Side-chain changes in a minibinder against a DUF427 domain-containing protein

The target was a DUF427 domain-containing protein from Alphaproteobacteria, and the sequence used may represent one domain of it. The site comprised an exposed strand, the loop following it and a neighbouring aromatic patch.

Target sequence: MARATLNGVVLADSEAVEIVEGCLYFPGDRVAVERLEPCRIRTICPWRGVATYYDVRVDDHVEPAAAWSYEEPKRRARRLEGHVAFWKAIDVEP

Starting minibinder, 90 residues: NEEEKLAAEIMKHHGADDFVSNDLFEKEFKEVQAKLKAAGDDEIEQLRIMIEGMKKVKEKAKDSPELAKAASDSIKKLEKKLAEAIKRNQ

In the starting design, binder Phe19 and Ser21 formed backbone hydrogen bonds with Ile44 and Arg42 of the target strand. The binder's first helix lay against target Ile41, Ala65, Trp68 and Trp87, while its second and third helices covered target Arg42 to Ile44 and Pro46.

All structures and binding effects described here were computed, and none was measured. Each mutant was made from and compared with the parent sequence, meaning the best design at that point, and its changes were carried forward only where stated.

1. His13→Phe left the modelled interface essentially unchanged. In the binder's first helix, histidine had rested against target Trp68 and Trp87. Phenylalanine kept both partners and also reached target Cys23. A nonpolar ring is chemically suited to such a patch, but the added contact brought no clear benefit by itself.

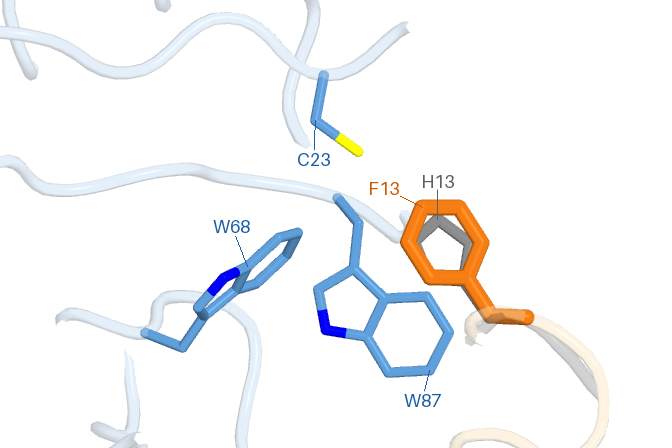
His13→Phe beside target Cys23, Trp68 and Trp87, with the old side chain in gray, the new one in orange and target residues in blue. Throughout, dashed lines are the polar contacts of just the one model drawn; the description keeps to bonds found in a majority of the models.

2. With Phe29→Leu, the modelled interface deteriorated sharply. Phenylalanine in the second helix had spanned target Arg42, Thr43 and Ile44, whereas the smaller leucine reached only Arg42 and Ile44. Reduced coverage of the strand may have mattered in this parent sequence, and a new contact between binder Asp23 and target Arg40 did not compensate.

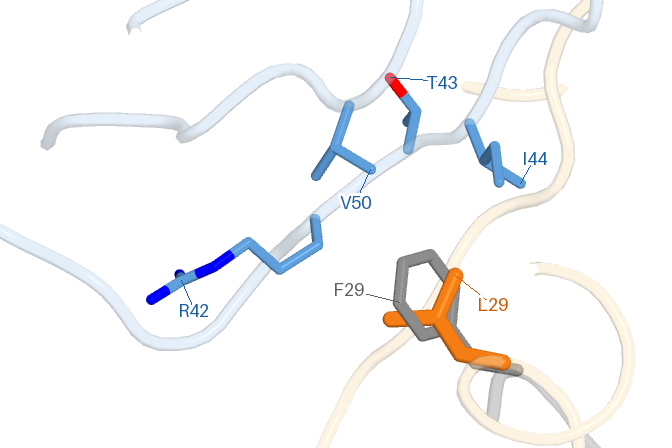
Phe29→Leu with target Arg42, Thr43, Ile44 and Val50.

3. Phe29→Leu/Leu36→Met/Gln46→Leu caused the modelled interface to deteriorate. Binder Leu29 again missed target Thr43, Met36 preserved the contacts with target Ile44 and Pro46, and Leu46 in the third helix touched target Trp47 as well as Pro46. Binder Val32, Gln33 and Gly40 gained contacts with target Ile44, Val50 and Lys74, respectively. The loss was smaller than with Phe29→Leu alone, suggesting that the other changes together partly offset it.

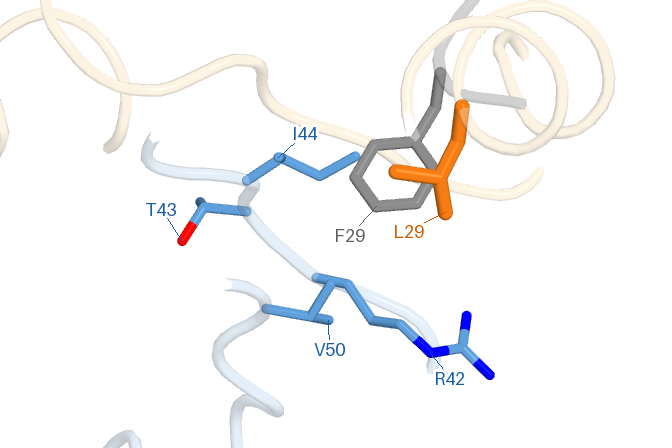
The Phe29→Leu change of this mutant, near target Arg42, Thr43, Ile44 and Val50.

4. After His14→Trp/Gly40→Trp/Met50→Ile, the modelled interface deteriorated severely. Binder His14 had hydrogen-bonded to target Tyr53 and leaned on Trp68, the loop residue Gly40 had grazed target Lys74, and Met50 had met target Pro46. The mutant could not be placed reliably on the target. The bulk of the tryptophans was a possible cause, but no single change could be blamed.

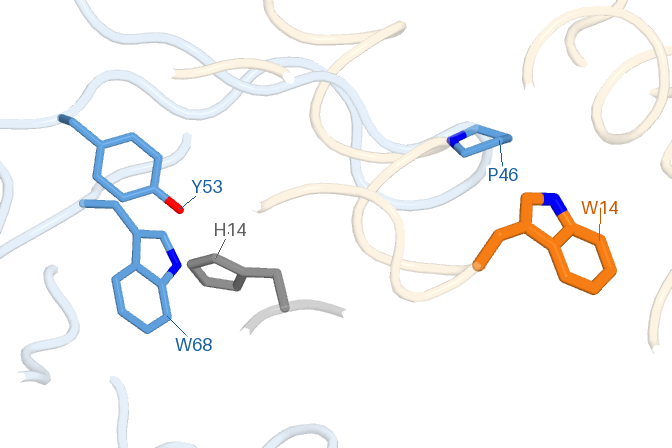
His14→Trp near target Pro46, Tyr53 and Trp68, with the mutant laid onto the earlier design's pose.

5. The modelled interface deteriorated with His14→Asp/Phe29→Met. The short, charged aspartate made no lasting contact, giving up the hydrogen bond to target Tyr53 and the packing against Trp68. Binder Met29, like leucine, touched target Arg42 and Ile44 but not Thr43. Either loss could have outweighed the gains elsewhere, which included a salt bridge from binder Glu9 to target Lys88.

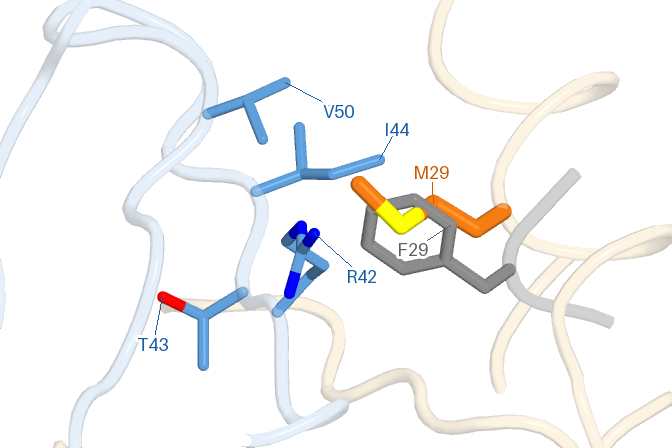
Phe29→Met alongside target Arg42, Thr43, Ile44 and Val50.

6. His13→Phe/Asp18→Val/Lys30→Ala improved the modelled interface, and this mutant became the parent sequence. Binder Phe13 again added target Cys23 to its tryptophan contacts. In the loop before the binder's strand, Val18 stayed against target Thr43 but lacked aspartate's salt bridge to target Arg48. Binder position 30, in the second helix, had no persistent contact before or after. Since His13→Phe alone had been neutral, the gain probably required at least one of the other changes, although the contacts did not show why.

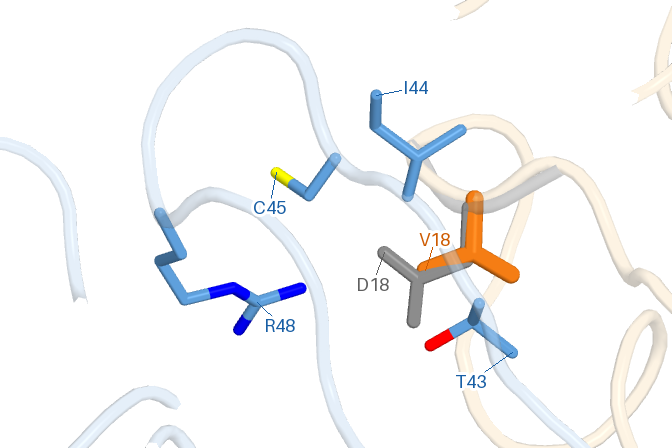
Asp18→Val with target Thr43, Ile44, Cys45 and Arg48.

7. Ser21→Arg improved the modelled interface further and was carried forward. This binder strand position kept its backbone pairing and packing with target Arg42, and arginine added a hydrogen bond to the backbone of target Arg40. The longer reach apparently outweighed the cost of bringing a positive charge close to both target arginines.

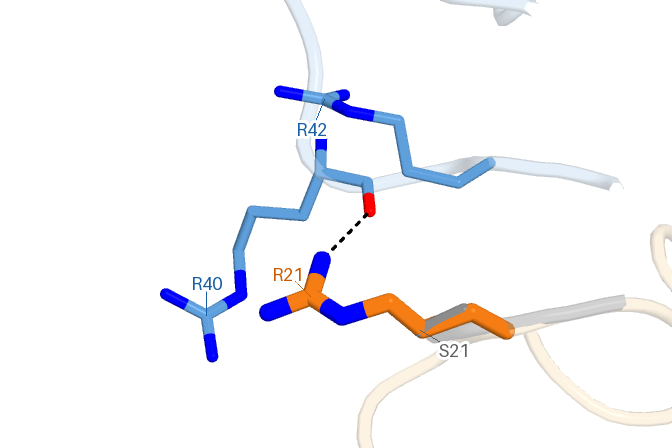
Ser21→Arg beside target Arg40 and Arg42.

8. Phe13→Ser/Phe29→Asp/Gln33→Met produced a large deterioration of the modelled interface. Binder Ser13 retained target Trp87 but lost Cys23 and Trp68, and Asp29 only skimmed target Ile44. Binder Met33 extended from target Ile44 to Val50, while Arg21 lost its hydrogen bond to target Arg40. Placing small polar groups where rings had covered the target was a plausible cause, though the changes were not separated.

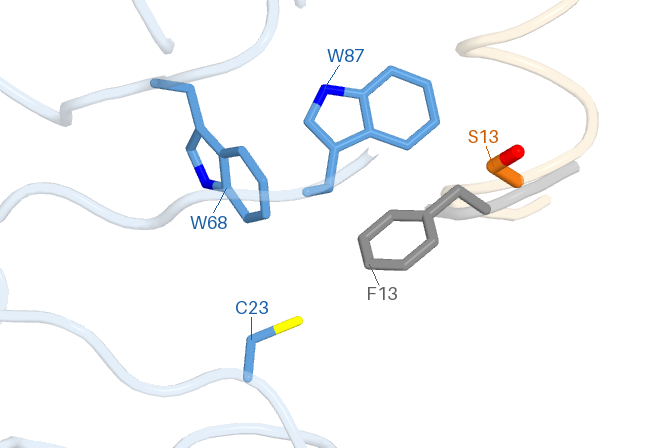
Phe13→Ser with target Cys23, Trp68 and Trp87.

9. With Gln46→Val/Met50→Ala, the modelled interface deteriorated greatly. Both original residues had contacted target Pro46 from the third helix. Valine kept that contact and added target Trp47, but alanine scarcely reached the proline. Among other shifts, binder Asp17 lost a salt bridge to target Arg48 and binder Arg21 lost its bond to target Arg40. Methionine's length may have helped to cover the proline or to support the binder's fold.

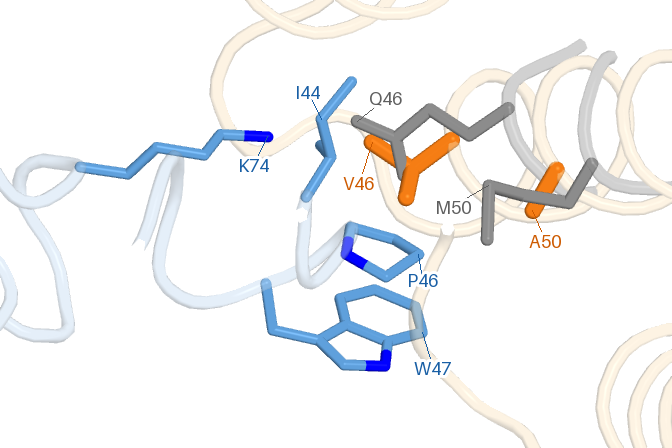
Gln46→Val and Met50→Ala near target Ile44, Pro46, Trp47 and Lys74.

10. Val18→Ala made no appreciable difference to the modelled interface, and valine was retained. Alanine still touched target Thr43, so the branched side chain seemed unnecessary in this loop. The salt bridge between binder Asp17 and target Arg48 disappeared without evident cost, suggesting that it was not essential.

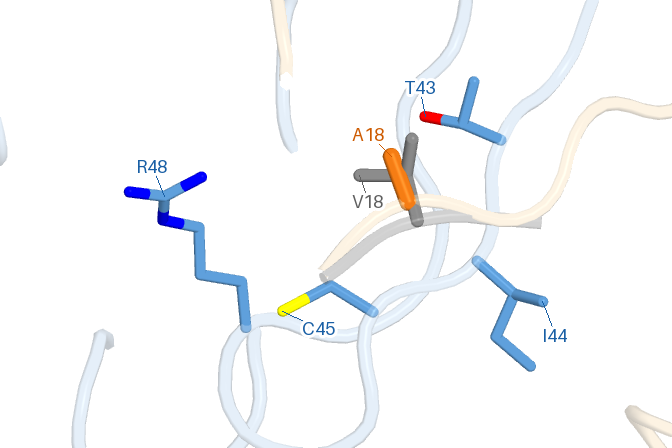
Val18→Ala with target Thr43, Ile44, Cys45 and Arg48.

11. Glu9→Gln/Asp17→Trp led to a deterioration of the modelled interface. Glutamine in the first helix preserved the contact with target Trp87. Binder Asp17 had touched target Cys45 and paired with Arg48, despite lying near the like charge of target Glu21, whereas tryptophan made only glancing contacts. The loop change therefore seemed the likelier cause, as its larger surface found nothing to settle against.

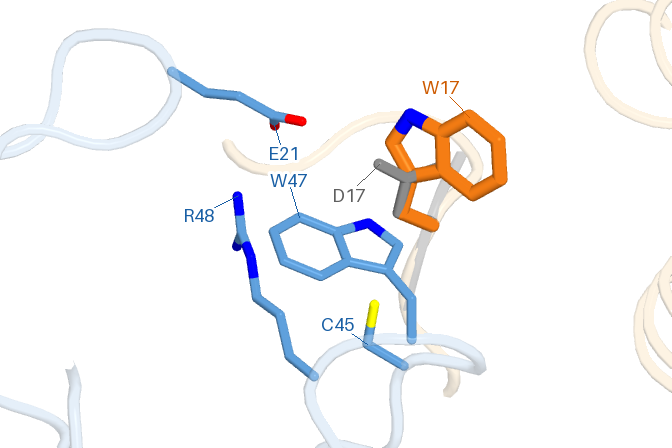
Asp17→Trp among target Glu21, Cys45, Trp47 and Arg48.

12. With Phe29→Gly/Lys80→Glu, the modelled interface improved, and both changes entered the parent sequence. Glycine gave up the ring's coverage of the target strand, remaining only marginally in contact with Ile44. Binder Phe19 and Arg21 now lay against target Ile44, although binder Leu36 left it. Arg21 also lost both its bond to target Arg40 and its unfavourable charge proximity to target Arg42. Removing the side chain entirely may have allowed a repacking that leucine, methionine and aspartate had not. However, the parent sequence had changed since some of those mutants, and Glu80 in the fourth helix could have contributed without any stable target contact.

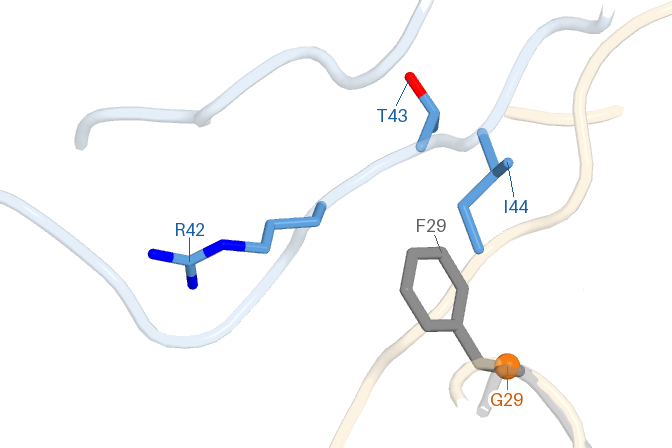
Phe29→Gly beside target Arg42, Thr43 and Ile44.

13. Ile10→Met/Phe13→Lys/Asn22→Lys made the modelled interface deteriorate markedly. Binder Met10 added target Tyr53 to its contacts with Ile41 and Trp87, but Lys13 lost target Cys23 and Trp68, and Lys22 placed a positive charge against target Arg40. The backbone bond to target Ile44 also shifted from binder Phe19 to Val18. Lost aromatic packing, repulsion and altered strand pairing were all possible contributors.

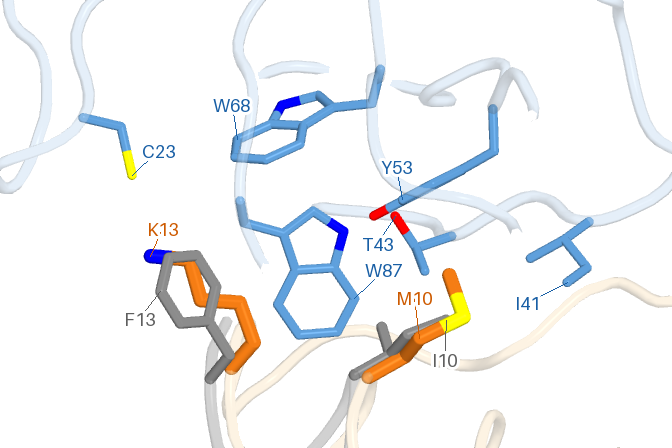
Ile10→Met and Phe13→Lys with target Cys23, Ile41, Thr43, Tyr53, Trp68 and Trp87.

14. After Arg21→Lys/Asp41→Ala, the modelled interface was much as before. Lysine reproduced arginine's backbone bond to target Arg42 and its packing against Arg42 and Ile44, consistent with either long, flexible side chain serving here. Binder loop position 41 had no stable target partner in either form. Binder Glu26 gained a salt bridge to target Arg40, while binder Val32 lost contact with target Ile44.

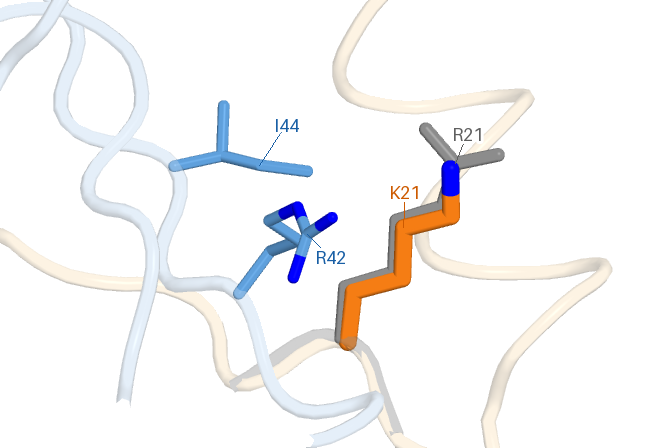
Arg21→Lys beside target Arg42 and Ile44.

15. Gln46→Met had little effect on the modelled interface. Methionine kept the third helix in contact with target Pro46 and extended to target Trp47, which binder Asp17 also now touched. Additional nonpolar contact with this tryptophan thus appeared to offer little.

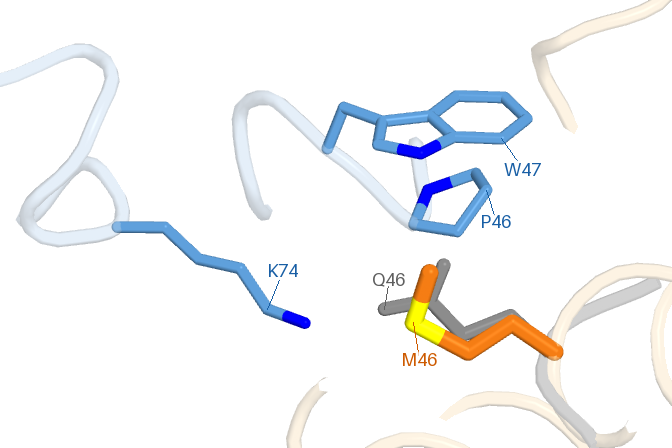
Gln46→Met with target Pro46, Trp47 and Lys74.

16. With Arg21→Tyr/Gly40→Ser, the modelled interface deteriorated steeply. Tyrosine maintained the backbone bond to target Arg42 and the contacts with Arg42 and Ile44, and serine, like glycine, only brushed target Lys74. Binder Gln33 lost its contact with target Ile44, but so small a difference did not explain the size of the effect.

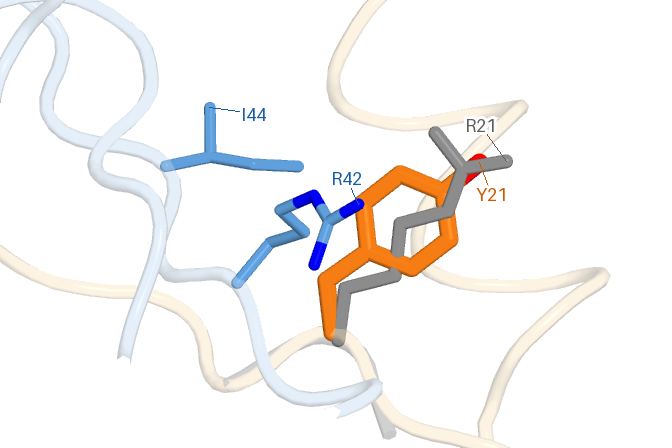
Arg21→Tyr next to target Arg42 and Ile44.

17. His14→Ile/Val20→Trp brought a severe deterioration of the modelled interface. Isoleucine could not supply histidine's hydrogen bond to target Tyr53 and no longer met target Trp68, while binder Phe13 lost target Cys23. In the binder's strand, Trp20 engaged target Ile41 to Thr43 as faintly as valine had. The result fitted a need for a compact, hydrogen-bonding ring at binder position 14, although the added bulk at position 20 could also have been harmful.

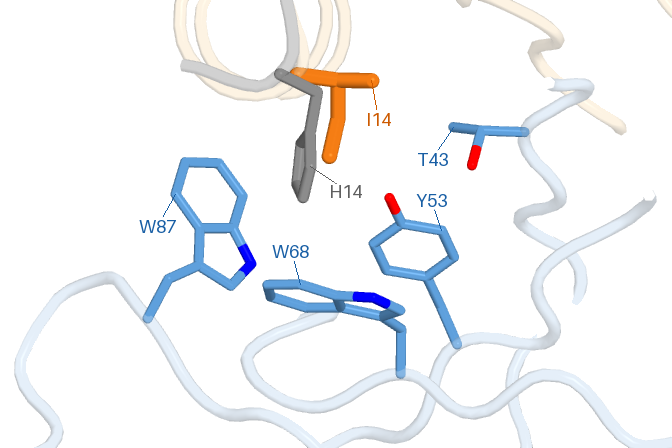
His14→Ile with target Thr43, Tyr53, Trp68 and Trp87.

18. Following Arg21→Trp/Val32→Ile/Asp41→Tyr, the modelled interface deteriorated greatly. In the parent sequence, binder Arg21 and Val32 had both bordered target Ile44, while Asp41 made no lasting contact. No dependable arrangement of the mutant complex emerged, so crowding around target Ile44 by the larger side chains remained a conjecture.

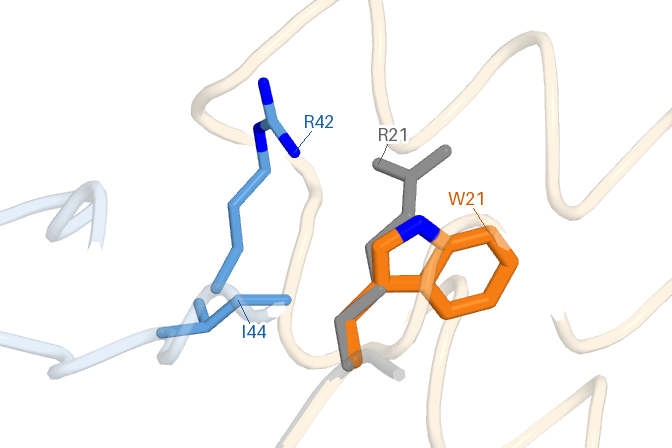
Arg21→Trp with target Arg42 and Ile44.

19. Phe13→Lys/Arg21→Phe/Gln46→Met caused the modelled interface to deteriorate sharply. Binder Lys13 again kept only target Trp87. Phe21 preserved the contacts with target Arg42 and Ile44, but binder Gln33 lost Ile44, as in the tyrosine mutant. Binder Met46 again reached target Trp47. Because that change had been neutral alone, the loss probably arose at position 13, position 21 or both.

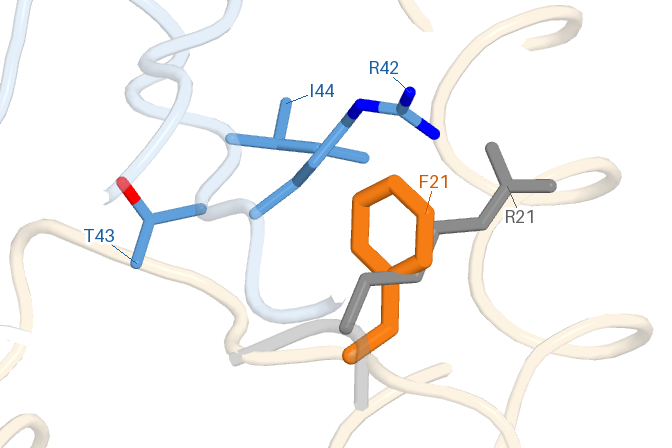
Arg21→Phe beside target Arg42, Thr43 and Ile44.

The best design overall was mutant 12, which carried His13→Phe/Asp18→Val/Ser21→Arg/Phe29→Gly/Lys30→Ala/Lys80→Glu. Its modelled interface was greatly improved over that of the starting design and was predicted with confidence.

Final sequence: NEEEKLAAEIMKFHGADVFVRNDLFEKEGAEVQAKLKAAGDDEIEQLRIMIEGMKKVKEKAKDSPELAKAASDSIKKLEEKLAEAIKRNQ

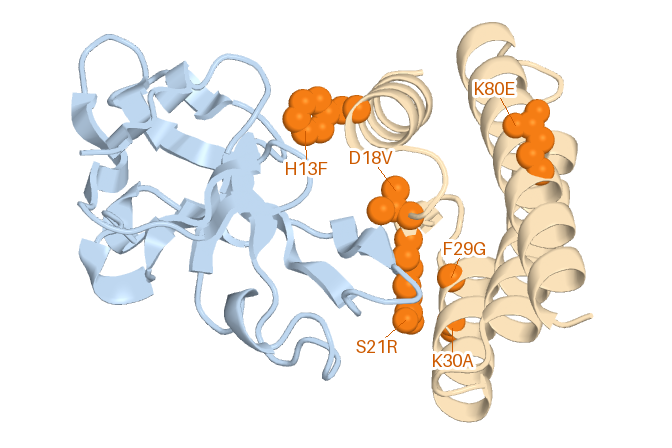
The final complex, with the target in pale blue, the binder in pale orange and the side chains that differ from the start as orange spheres.

Taken together, the predictions favoured a binder that paired a short strand with the target, using the backbones of positions 19 and 21 against target Ile44 and Arg42. Position 21 did best with a long, flexible side chain, arginine or apparently lysine, despite the positive charges nearby. In the first helix, the favoured design placed aliphatic Leu6 and Ile10 against target Ile41, a ring at position 13 against target Trp68 and Trp87, and His14 within hydrogen-bonding reach of target Tyr53. It surrounded target Ile44 with binder Phe19, Arg21, Val32 and Gln33, and covered target Pro46 with binder Leu36, Gln46 and Met50. A small nonpolar residue sufficed at binder position 18, and binder Asp17 and Asp23 complemented target Arg48 and Arg40.

The predictions disfavoured mutants with serine or lysine at binder position 13, replacements of His14, tryptophan at 17, aromatic residues at 21 or a shorter side chain at 50, although each of these was seen only alongside other changes. Position 29 followed no simple size rule: leucine was far poorer than phenylalanine, yet glycine, introduced with Glu80, was favoured in a model where neighbouring binder residues took over the contact with target Ile44.